User: The target is a bacterial Activator of Hsp90 ATPase homologue 1/2-like C-terminal domain-containing protein: MTTEKITILTAVNAKIEKVWQYYNQAQHIIHWNFATDEWCCPKVETDFIEGGKYLARMEAKDGSFGFDFEAVFDEIREPEWVAYTMGDGPRAEIEFREEGEKTVVKISFDPDQSHSREMQRDGWQAILNNFKKYAETH

The starting design is a 76-residue minibinder: GMTADEIIERFLRKVREEGLIAAYEDLREVFIENPEEALVREVAKRLMRILSEEYNPQNLAMAFTPIKQDVRAAQQ

Folding the sequences together gives this model.
């Protein structure tokens, strides 16, 4: 059963080559891949090829919970497109488009039907906003 | 006040009877009335572990974080 994807976006004040590298390289992902300062991402492993595996370790700083975010890359078209499939089948698609001195990053993903769409949109957008901040200050 | 086991049983019953969104709202009320940090942490940890067998853990993390924030705000 397909459901309507949730779409979020941000404009990063950096050229597409930097944005692409900072979004997709493990050494950068560990610095931005969390929605709030109550969480951290202490480890990322990525085999950045089609069919390769992605793993990001997520941990609450208060010790209450931790989990692995896992995905398999479906499509990689450098520097403009990445798609991956998460755990049980939800898909995410990330588009990078350079507009002058900025890069627009648009993410469309399959939502979980058991949680509100608003919560999911806000969570994914918060992570993407954190990415923007990282890419613009490093 | 309520024990961790009592809160967890109440939450899981609410999930079965009314669904996950309603259960989160009820849990917020329970934590506001039983705000001890160790209890809140224990219940959240156990529920996330139980629920992660069926639900995406990133969404669980996104749901429980605001509840814990609301409890802390209510104590000020």
């Amino acid at each position: 059963m397909t459901t309507e994807k949730i779409t979020i976006l941000t404009a990063v004040n950096a050229k597409i080559e930097k944005v692409w590298q900072y979004y997709n390289q493990a050494q950068h992902i560990i610095h931005w891949n969390f929605a709030t300062d109550e969480w951290c991402c202490p480890k990322v492993e990525t085999d950045f090829i089609e069919g390769g595996k992605y793993l990001a370790r997520m941990e609450a700083k208060d010790g209450s919970f931790g989990f692995d975010f896992e995905a398999v890359f479906d499509e990689i078209r450098e520097p403009e497109w990445v798609a991956y499939t998460m755990g049980d089948g939800p898909r995410a698609e990330i588009e990078f488009r350079e507009e002058g001195e900025k890069t627009v990053v648009k993410i469309s993903f399959d939502p979980d039907q058991s949680h509100s769409r608003e919560m999911q949109r806000d969570g994914w957008q918060a992570i993407l906003n954190n990415f923007k901040k990282y890419a613009e200050t490093h | 006040g309520m024990t961790a086991d009592e809160i967890i049983e109440r939450f899981l019953r609410k999930v079965r009877e009314e669904g996950l969104i309603a259960a989160y709202e009820d849990l917020r009320e329970v934590f506001i009335e039983n705000p001890e940090e160790a209890l809140v942490r224990e219940v959240a940890k156990r529920l996330m572990r139980i629920l992660s067998e069926e639900y995406n853990p990133q969404n669980l993390a996104m749901a429980f974080t605001p509840i814990k924030q609301d409890v802390r705000a209510a104590q000020q």

What does the site look like?

Expert: It includes the target's aromatic Trp39, Phe65 and Phe67, loops bearing Glu38, Asp62 and His115, and a helical stretch from Met119 to Ile127. The binder meets it mainly with helix 4, helped by helices 2 and 3. Every structure and binding effect here is a computed prediction, not a measurement.

User: Might the binder's Thr65Ser variant be expected to bind the target more poorly?

Expert: Yes, poorer binding is expected. Thr65, in helix 4, hydrogen-bonds to the target's Trp39. Serine keeps the hydroxyl but lacks the methyl, which may help orient it in this setting. The variant cannot be placed reliably, and the start remains the working design.

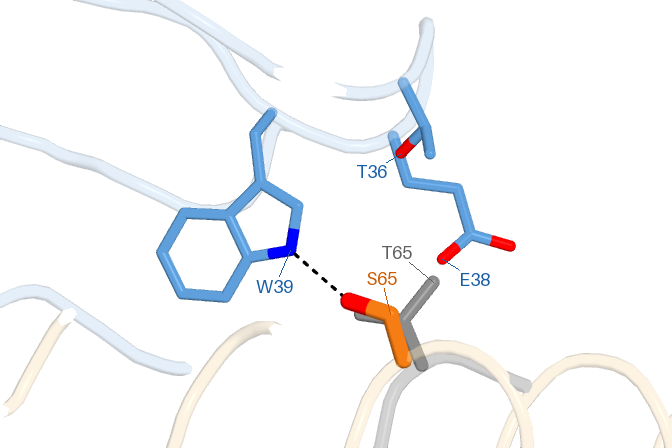
Thr65Ser, with the old side chain gray, the new one orange, and target Thr36, Glu38 and Trp39 blue. Here and below, any dashes link polar atoms that lie close in one sampled model; the text goes by what most predictions agree on, which may be fewer bonds.

User: Is Tyr24Gln expected to increase the binder's affinity?

Expert: No; a decrease is expected. Tyr24, in helix 2, both rests against the target's His115 and hydrogen-bonds to it. Glutamine's contacts are uncertain, but it can also form hydrogen bonds, so the missing ring may be what matters.

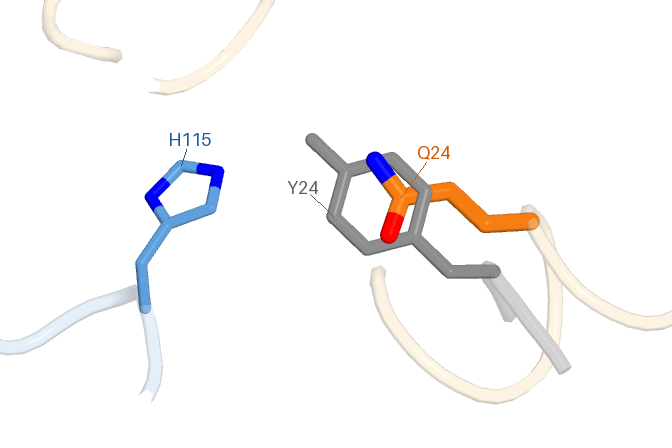
Tyr24Gln beside target His115.

User: If we swap in Tyr24Ser, does the binder hold on any differently?

Expert: Yes, it is predicted to lose much of its hold. No dependable arrangement emerges. Serine is probably too short to replace either tyrosine's packing or its hydrogen bond with target His115, so Tyr24 stays.

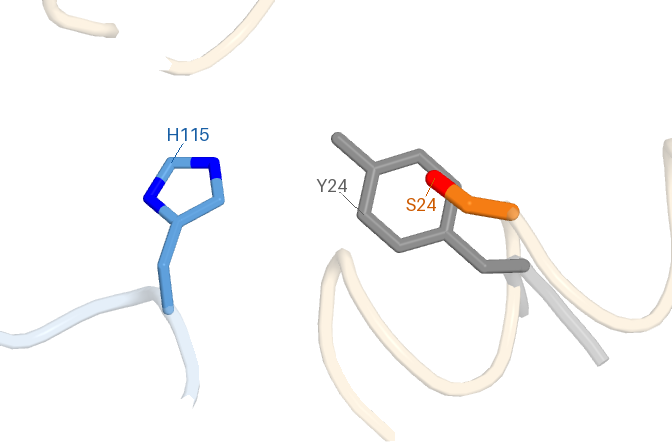
Tyr24Ser beside target His115.

User: Pick the word for Arg41Lys binding: stronger or weaker?

Expert: Neither; it is predicted to be about equal. Arg41, in helix 3, lies against target Ser64, while lysine only grazes target Asp62. Both are long and positive, which may make them interchangeable here. The working design keeps arginine.

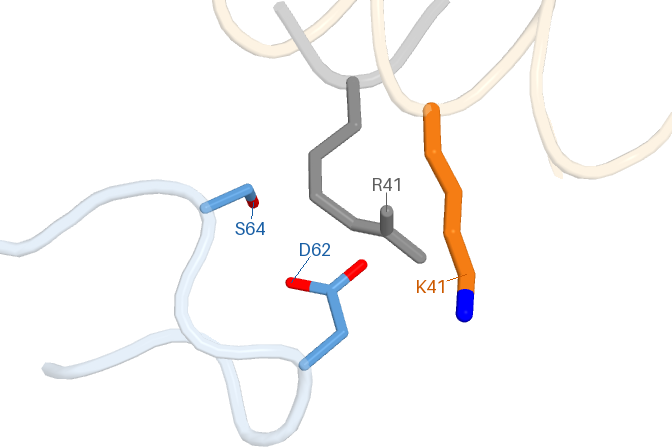
Arg41Lys with target Asp62 and Ser64.

User: Is Met48Arg worse at binding than the working design?

Expert: Yes, far worse in the prediction. Met48, in helix 3, sits against target Phe65. The variant has no trustworthy placement, but a charged group plausibly suits that aromatic surface poorly compared with flexible, nonpolar methionine.

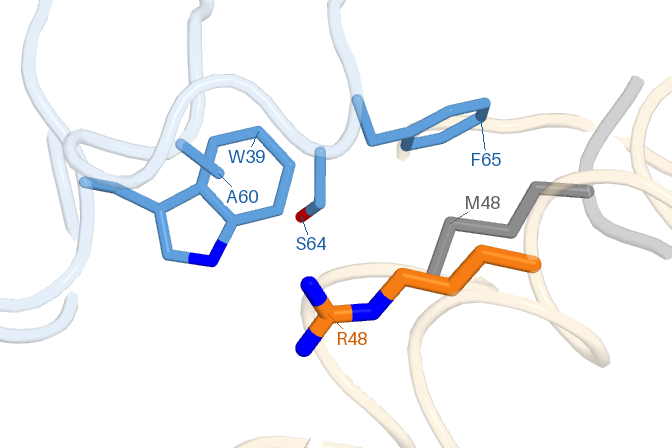
Met48Arg with target Trp39, Ala60, Ser64 and Phe65.

User: Might Gln58Tyr be expected to bind more poorly?

Expert: Yes, poorer binding is expected. Gln58, in helix 4, contacts the target's Phe67 and Phe69. Although those neighbours are aromatic, a rigid ring may not fit where glutamine does. The model leaves tyrosine's position unresolved.

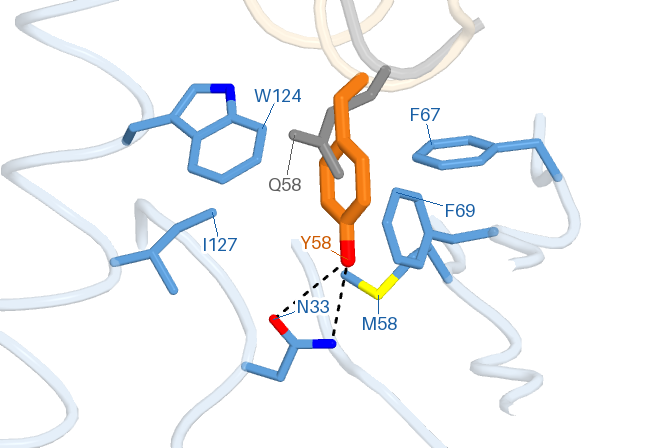
Gln58Tyr among target residues including Phe67, Phe69 and Trp124.

User: Is Pro57Leu expected to increase affinity?

Expert: No; a large decrease is expected. Pro57, early in helix 4, nestles against target Phe65 and Phe67. Leucine gives no reliable complex, perhaps because it is bulkier and lacks the ring that constrains proline's backbone.

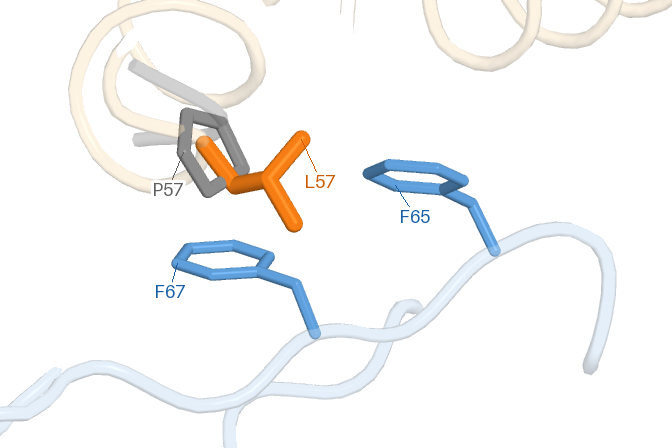
Pro57Leu with target Phe65 and Phe67.

User: With Pro57Ile instead, does the binder hold on any differently?

Expert: Yes, its predicted hold is far weaker, again without a clear placement. Two larger hydrophobic residues fare alike, suggesting that the target's phenylalanines favor proline's compact shape, or that the binder's helix needs its rigidity. Pro57 stays.

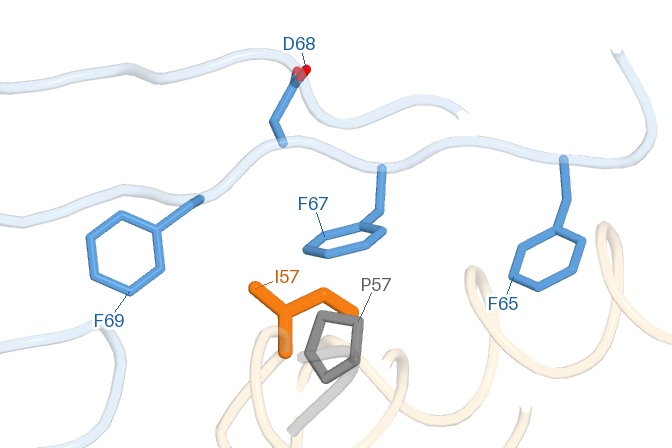
Pro57Ile with target Phe65, Phe67, Asp68 and Phe69.

User: Stronger or weaker for Ile21His?

Expert: Neither; computed binding is about equal. Ile21, in helix 2, only brushes target Ser114 and Ser116, and histidine makes no lasting contact. There seems little to lose at this edge, and the substitution is not kept.

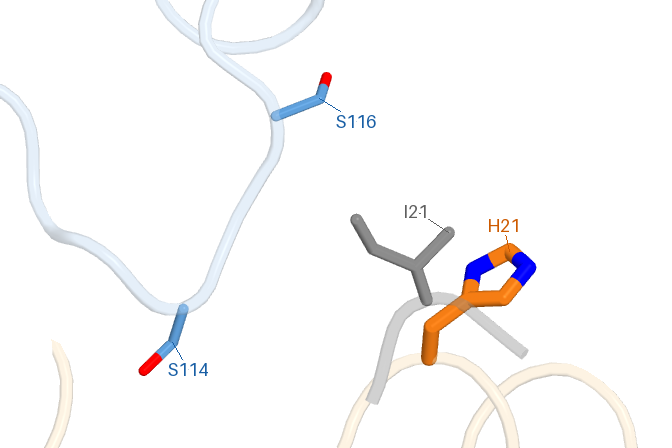
Ile21His near target Ser114 and Ser116.

User: Is Asn59Leu worse at binding than the working design?

Expert: No, it is predicted to be better. Asn59, in helix 4, hydrogen-bonds to target Asp112 and touches His115, Met119 and Gln120. Leucine gives up that bond and packs against Asp112, His115 and Gln120, while the binder's Arg41 leaves target Ser64. Nonpolar packing may be worth more here than a polar group that must shed water. Leu59 enters the working design.

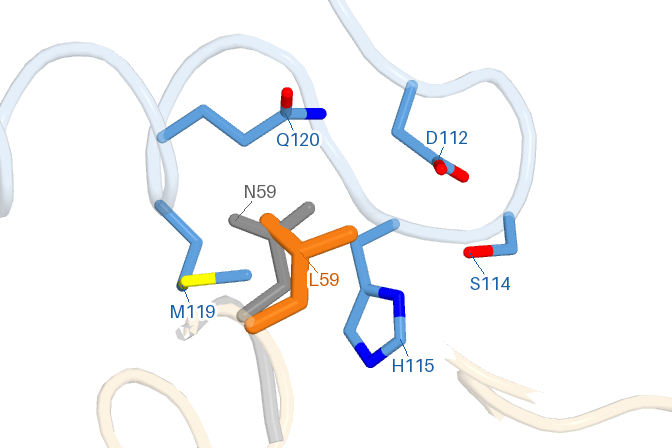
Asn59Leu with target Asp112, Ser114, His115, Met119 and Gln120.

User: On that background, might Thr65Ser be expected to bind more poorly?

Expert: No; now it should bind better, and it is carried forward. Threonine's hydrogen bond to target Trp39 gives way to one from serine to Glu38, whose carboxylate is a good acceptor. Only Leu59 distinguishes this step from the earlier attempt, so it may seat helix 4 differently. A substitution's effect can reverse with its context.

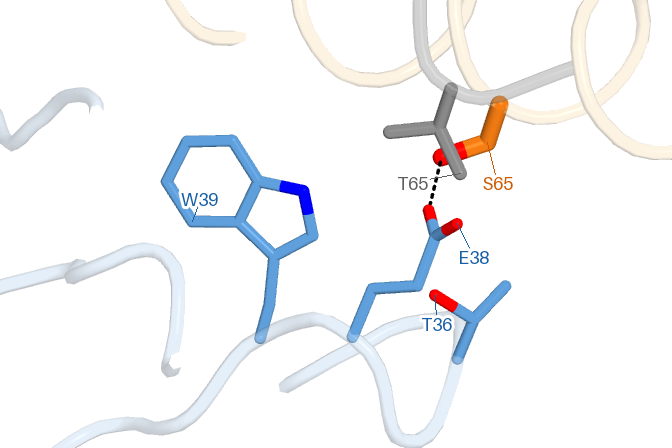
Thr65Ser with target Thr36, Glu38 and Trp39.

User: Is Met48Trp expected to increase affinity?

Expert: No; a steep decrease is expected. Met48 now lies against both Trp39 and Phe65 of the target, and the variant cannot be docked with confidence. Since arginine also fares badly, this spot seems to need a side chain both nonpolar and slender. Methionine stays.

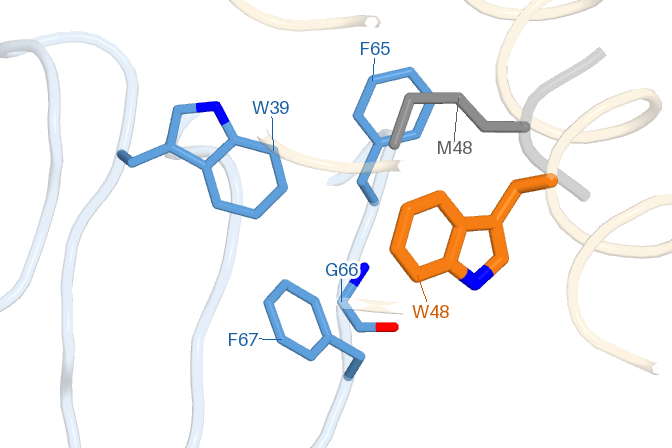
Met48Trp with target Trp39, Phe65, Gly66 and Phe67.

User: If we swap in Arg41Tyr, does the hold change?

Expert: Yes, the modelled binder loses much of its hold and has no settled placement. Arg41 only skims target Asp62 by now, so the contacts do not explain so large a loss. The earlier tolerance of lysine hints that positive charge or flexibility matters. Arginine remains.

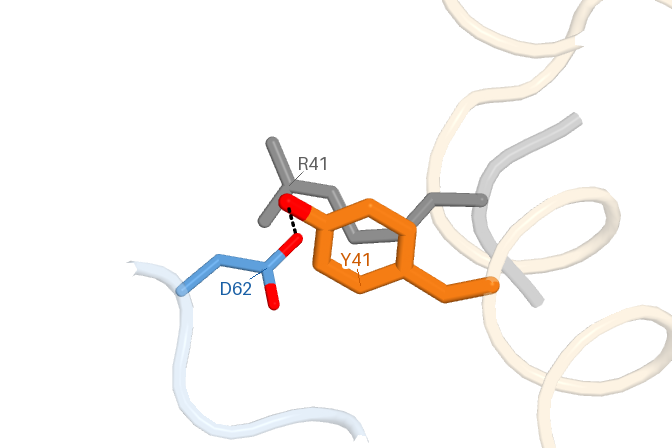
Arg41Tyr near target Asp62.

User: Pick the word for Tyr55Trp: stronger or weaker?

Expert: Weaker, by a wide predicted margin. Tyr55, in the loop before helix 4, leans on target Ser114. Tryptophan's contacts are unknown, though its larger ring system might crowd the target or distort the binder's loop. Tyrosine is retained.

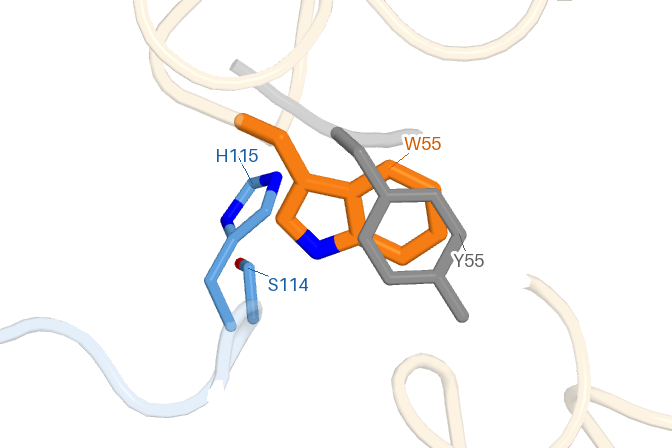
Tyr55Trp with target Ser114 and His115.

User: Is Met62Phe worse at binding than the working design?

Expert: No, better binding is predicted. Met62, in helix 4, contacts target Gly123 and Trp124. Phenylalanine keeps both and also reaches Ala35, Met119 and Ile127. Glycine has no side chain, so it probably leaves a hollow with a nonpolar rim that the ring fills more fully. Phe62 is adopted.

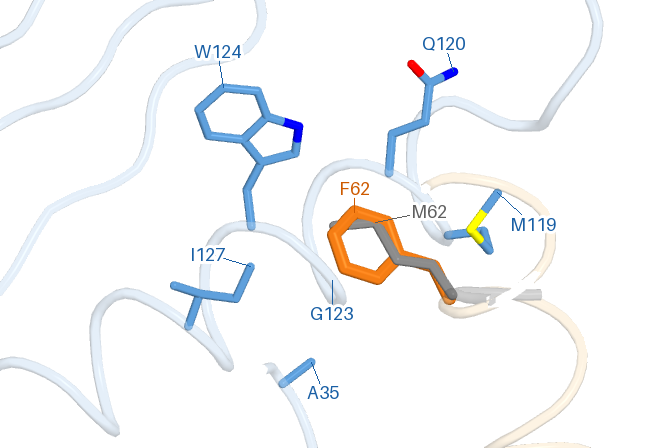
Met62Phe with target Ala35, Met119, Gln120, Gly123, Trp124 and Ile127.

User: Is Pro66Phe expected to increase affinity?

Expert: Yes, an increase is expected. Pro66, within helix 4, has no consistent target contact, whereas phenylalanine covers the target's Met119, Asp122 and Gly123. Elsewhere, binder Ala61 meets target Phe67, binder Ser65 gains packing and a hydrogen bond with target Thr36, and binder Pro57 leaves target Phe65. The benefit may come from new packing, a more regular helix without proline, or both. Phe66 joins the working design.

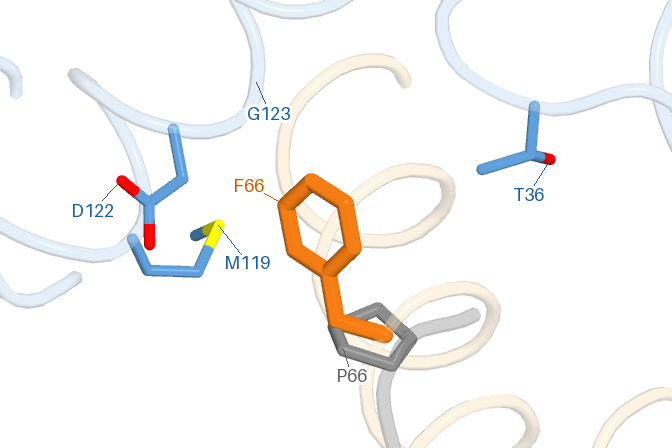
Pro66Phe with target Thr36, Met119, Asp122 and Gly123.

User: If we swap in Gln69Met, does the binder hold on any differently?

Expert: Not really; the predicted hold is about the same. Gln69, in helix 4, hydrogen-bonds to target Glu38 in the starting design but now only brushes Thr36, as does methionine. The position appears peripheral, and glutamine stays.

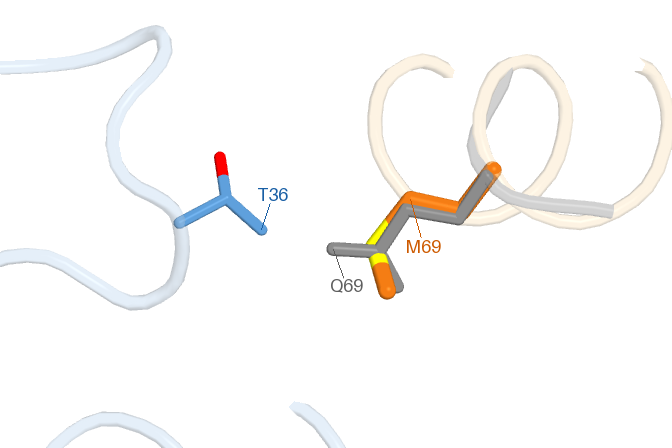
Gln69Met near target Thr36.

User: Which design comes out best overall?

Expert: The one carrying Asn59Leu, Met62Phe, Thr65Ser and Pro66Phe. It has a confidently modelled interface and is predicted to bind far better than the start.

Its sequence is: GMTADEIIERFLRKVREEGLIAAYEDLREVFIENPEEALVREVAKRLMRILSEEYNPQLLAFAFSFIKQDVRAAQQ

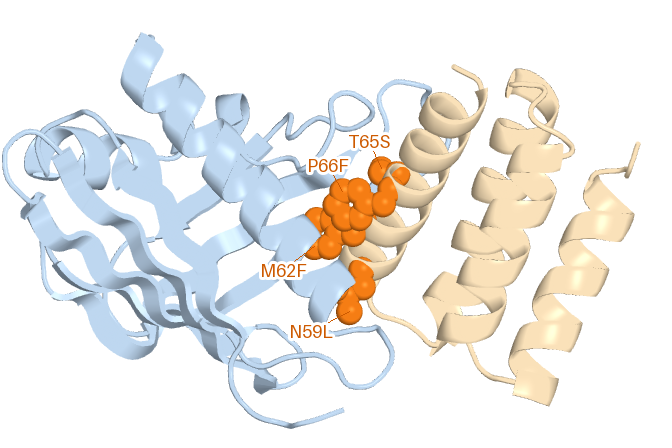
The final complex, with the target pale blue, the binder pale orange, and side chains that differ from the start as orange spheres.

User: What does this target want from a binder?

Expert: The predictions favor a hydrophobic face on helix 4: leucine at 59 against the target's His115, Met119 and Gln120, and phenylalanines at 62 and 66 over its Met119 and Gly123. With Leu59 present, they favor a small hydroxyl at binder position 65, where serine ends up hydrogen-bonding to target Thr36, Glu38 and Trp39.

They also favor keeping the binder's Tyr24 on target His115, its Tyr55 on target Ser114, and its Met48, Pro57 and Gln58 against the target's aromatic patch. On the binder, they argue against charge or bulk at 48, larger side chains at 55, 57 and 58, losing the ring at 24, and tyrosine in place of a flexible, positive residue at 41. Added aromatic bulk is favored facing the target's helix, but not where it is tried against the target's phenylalanines.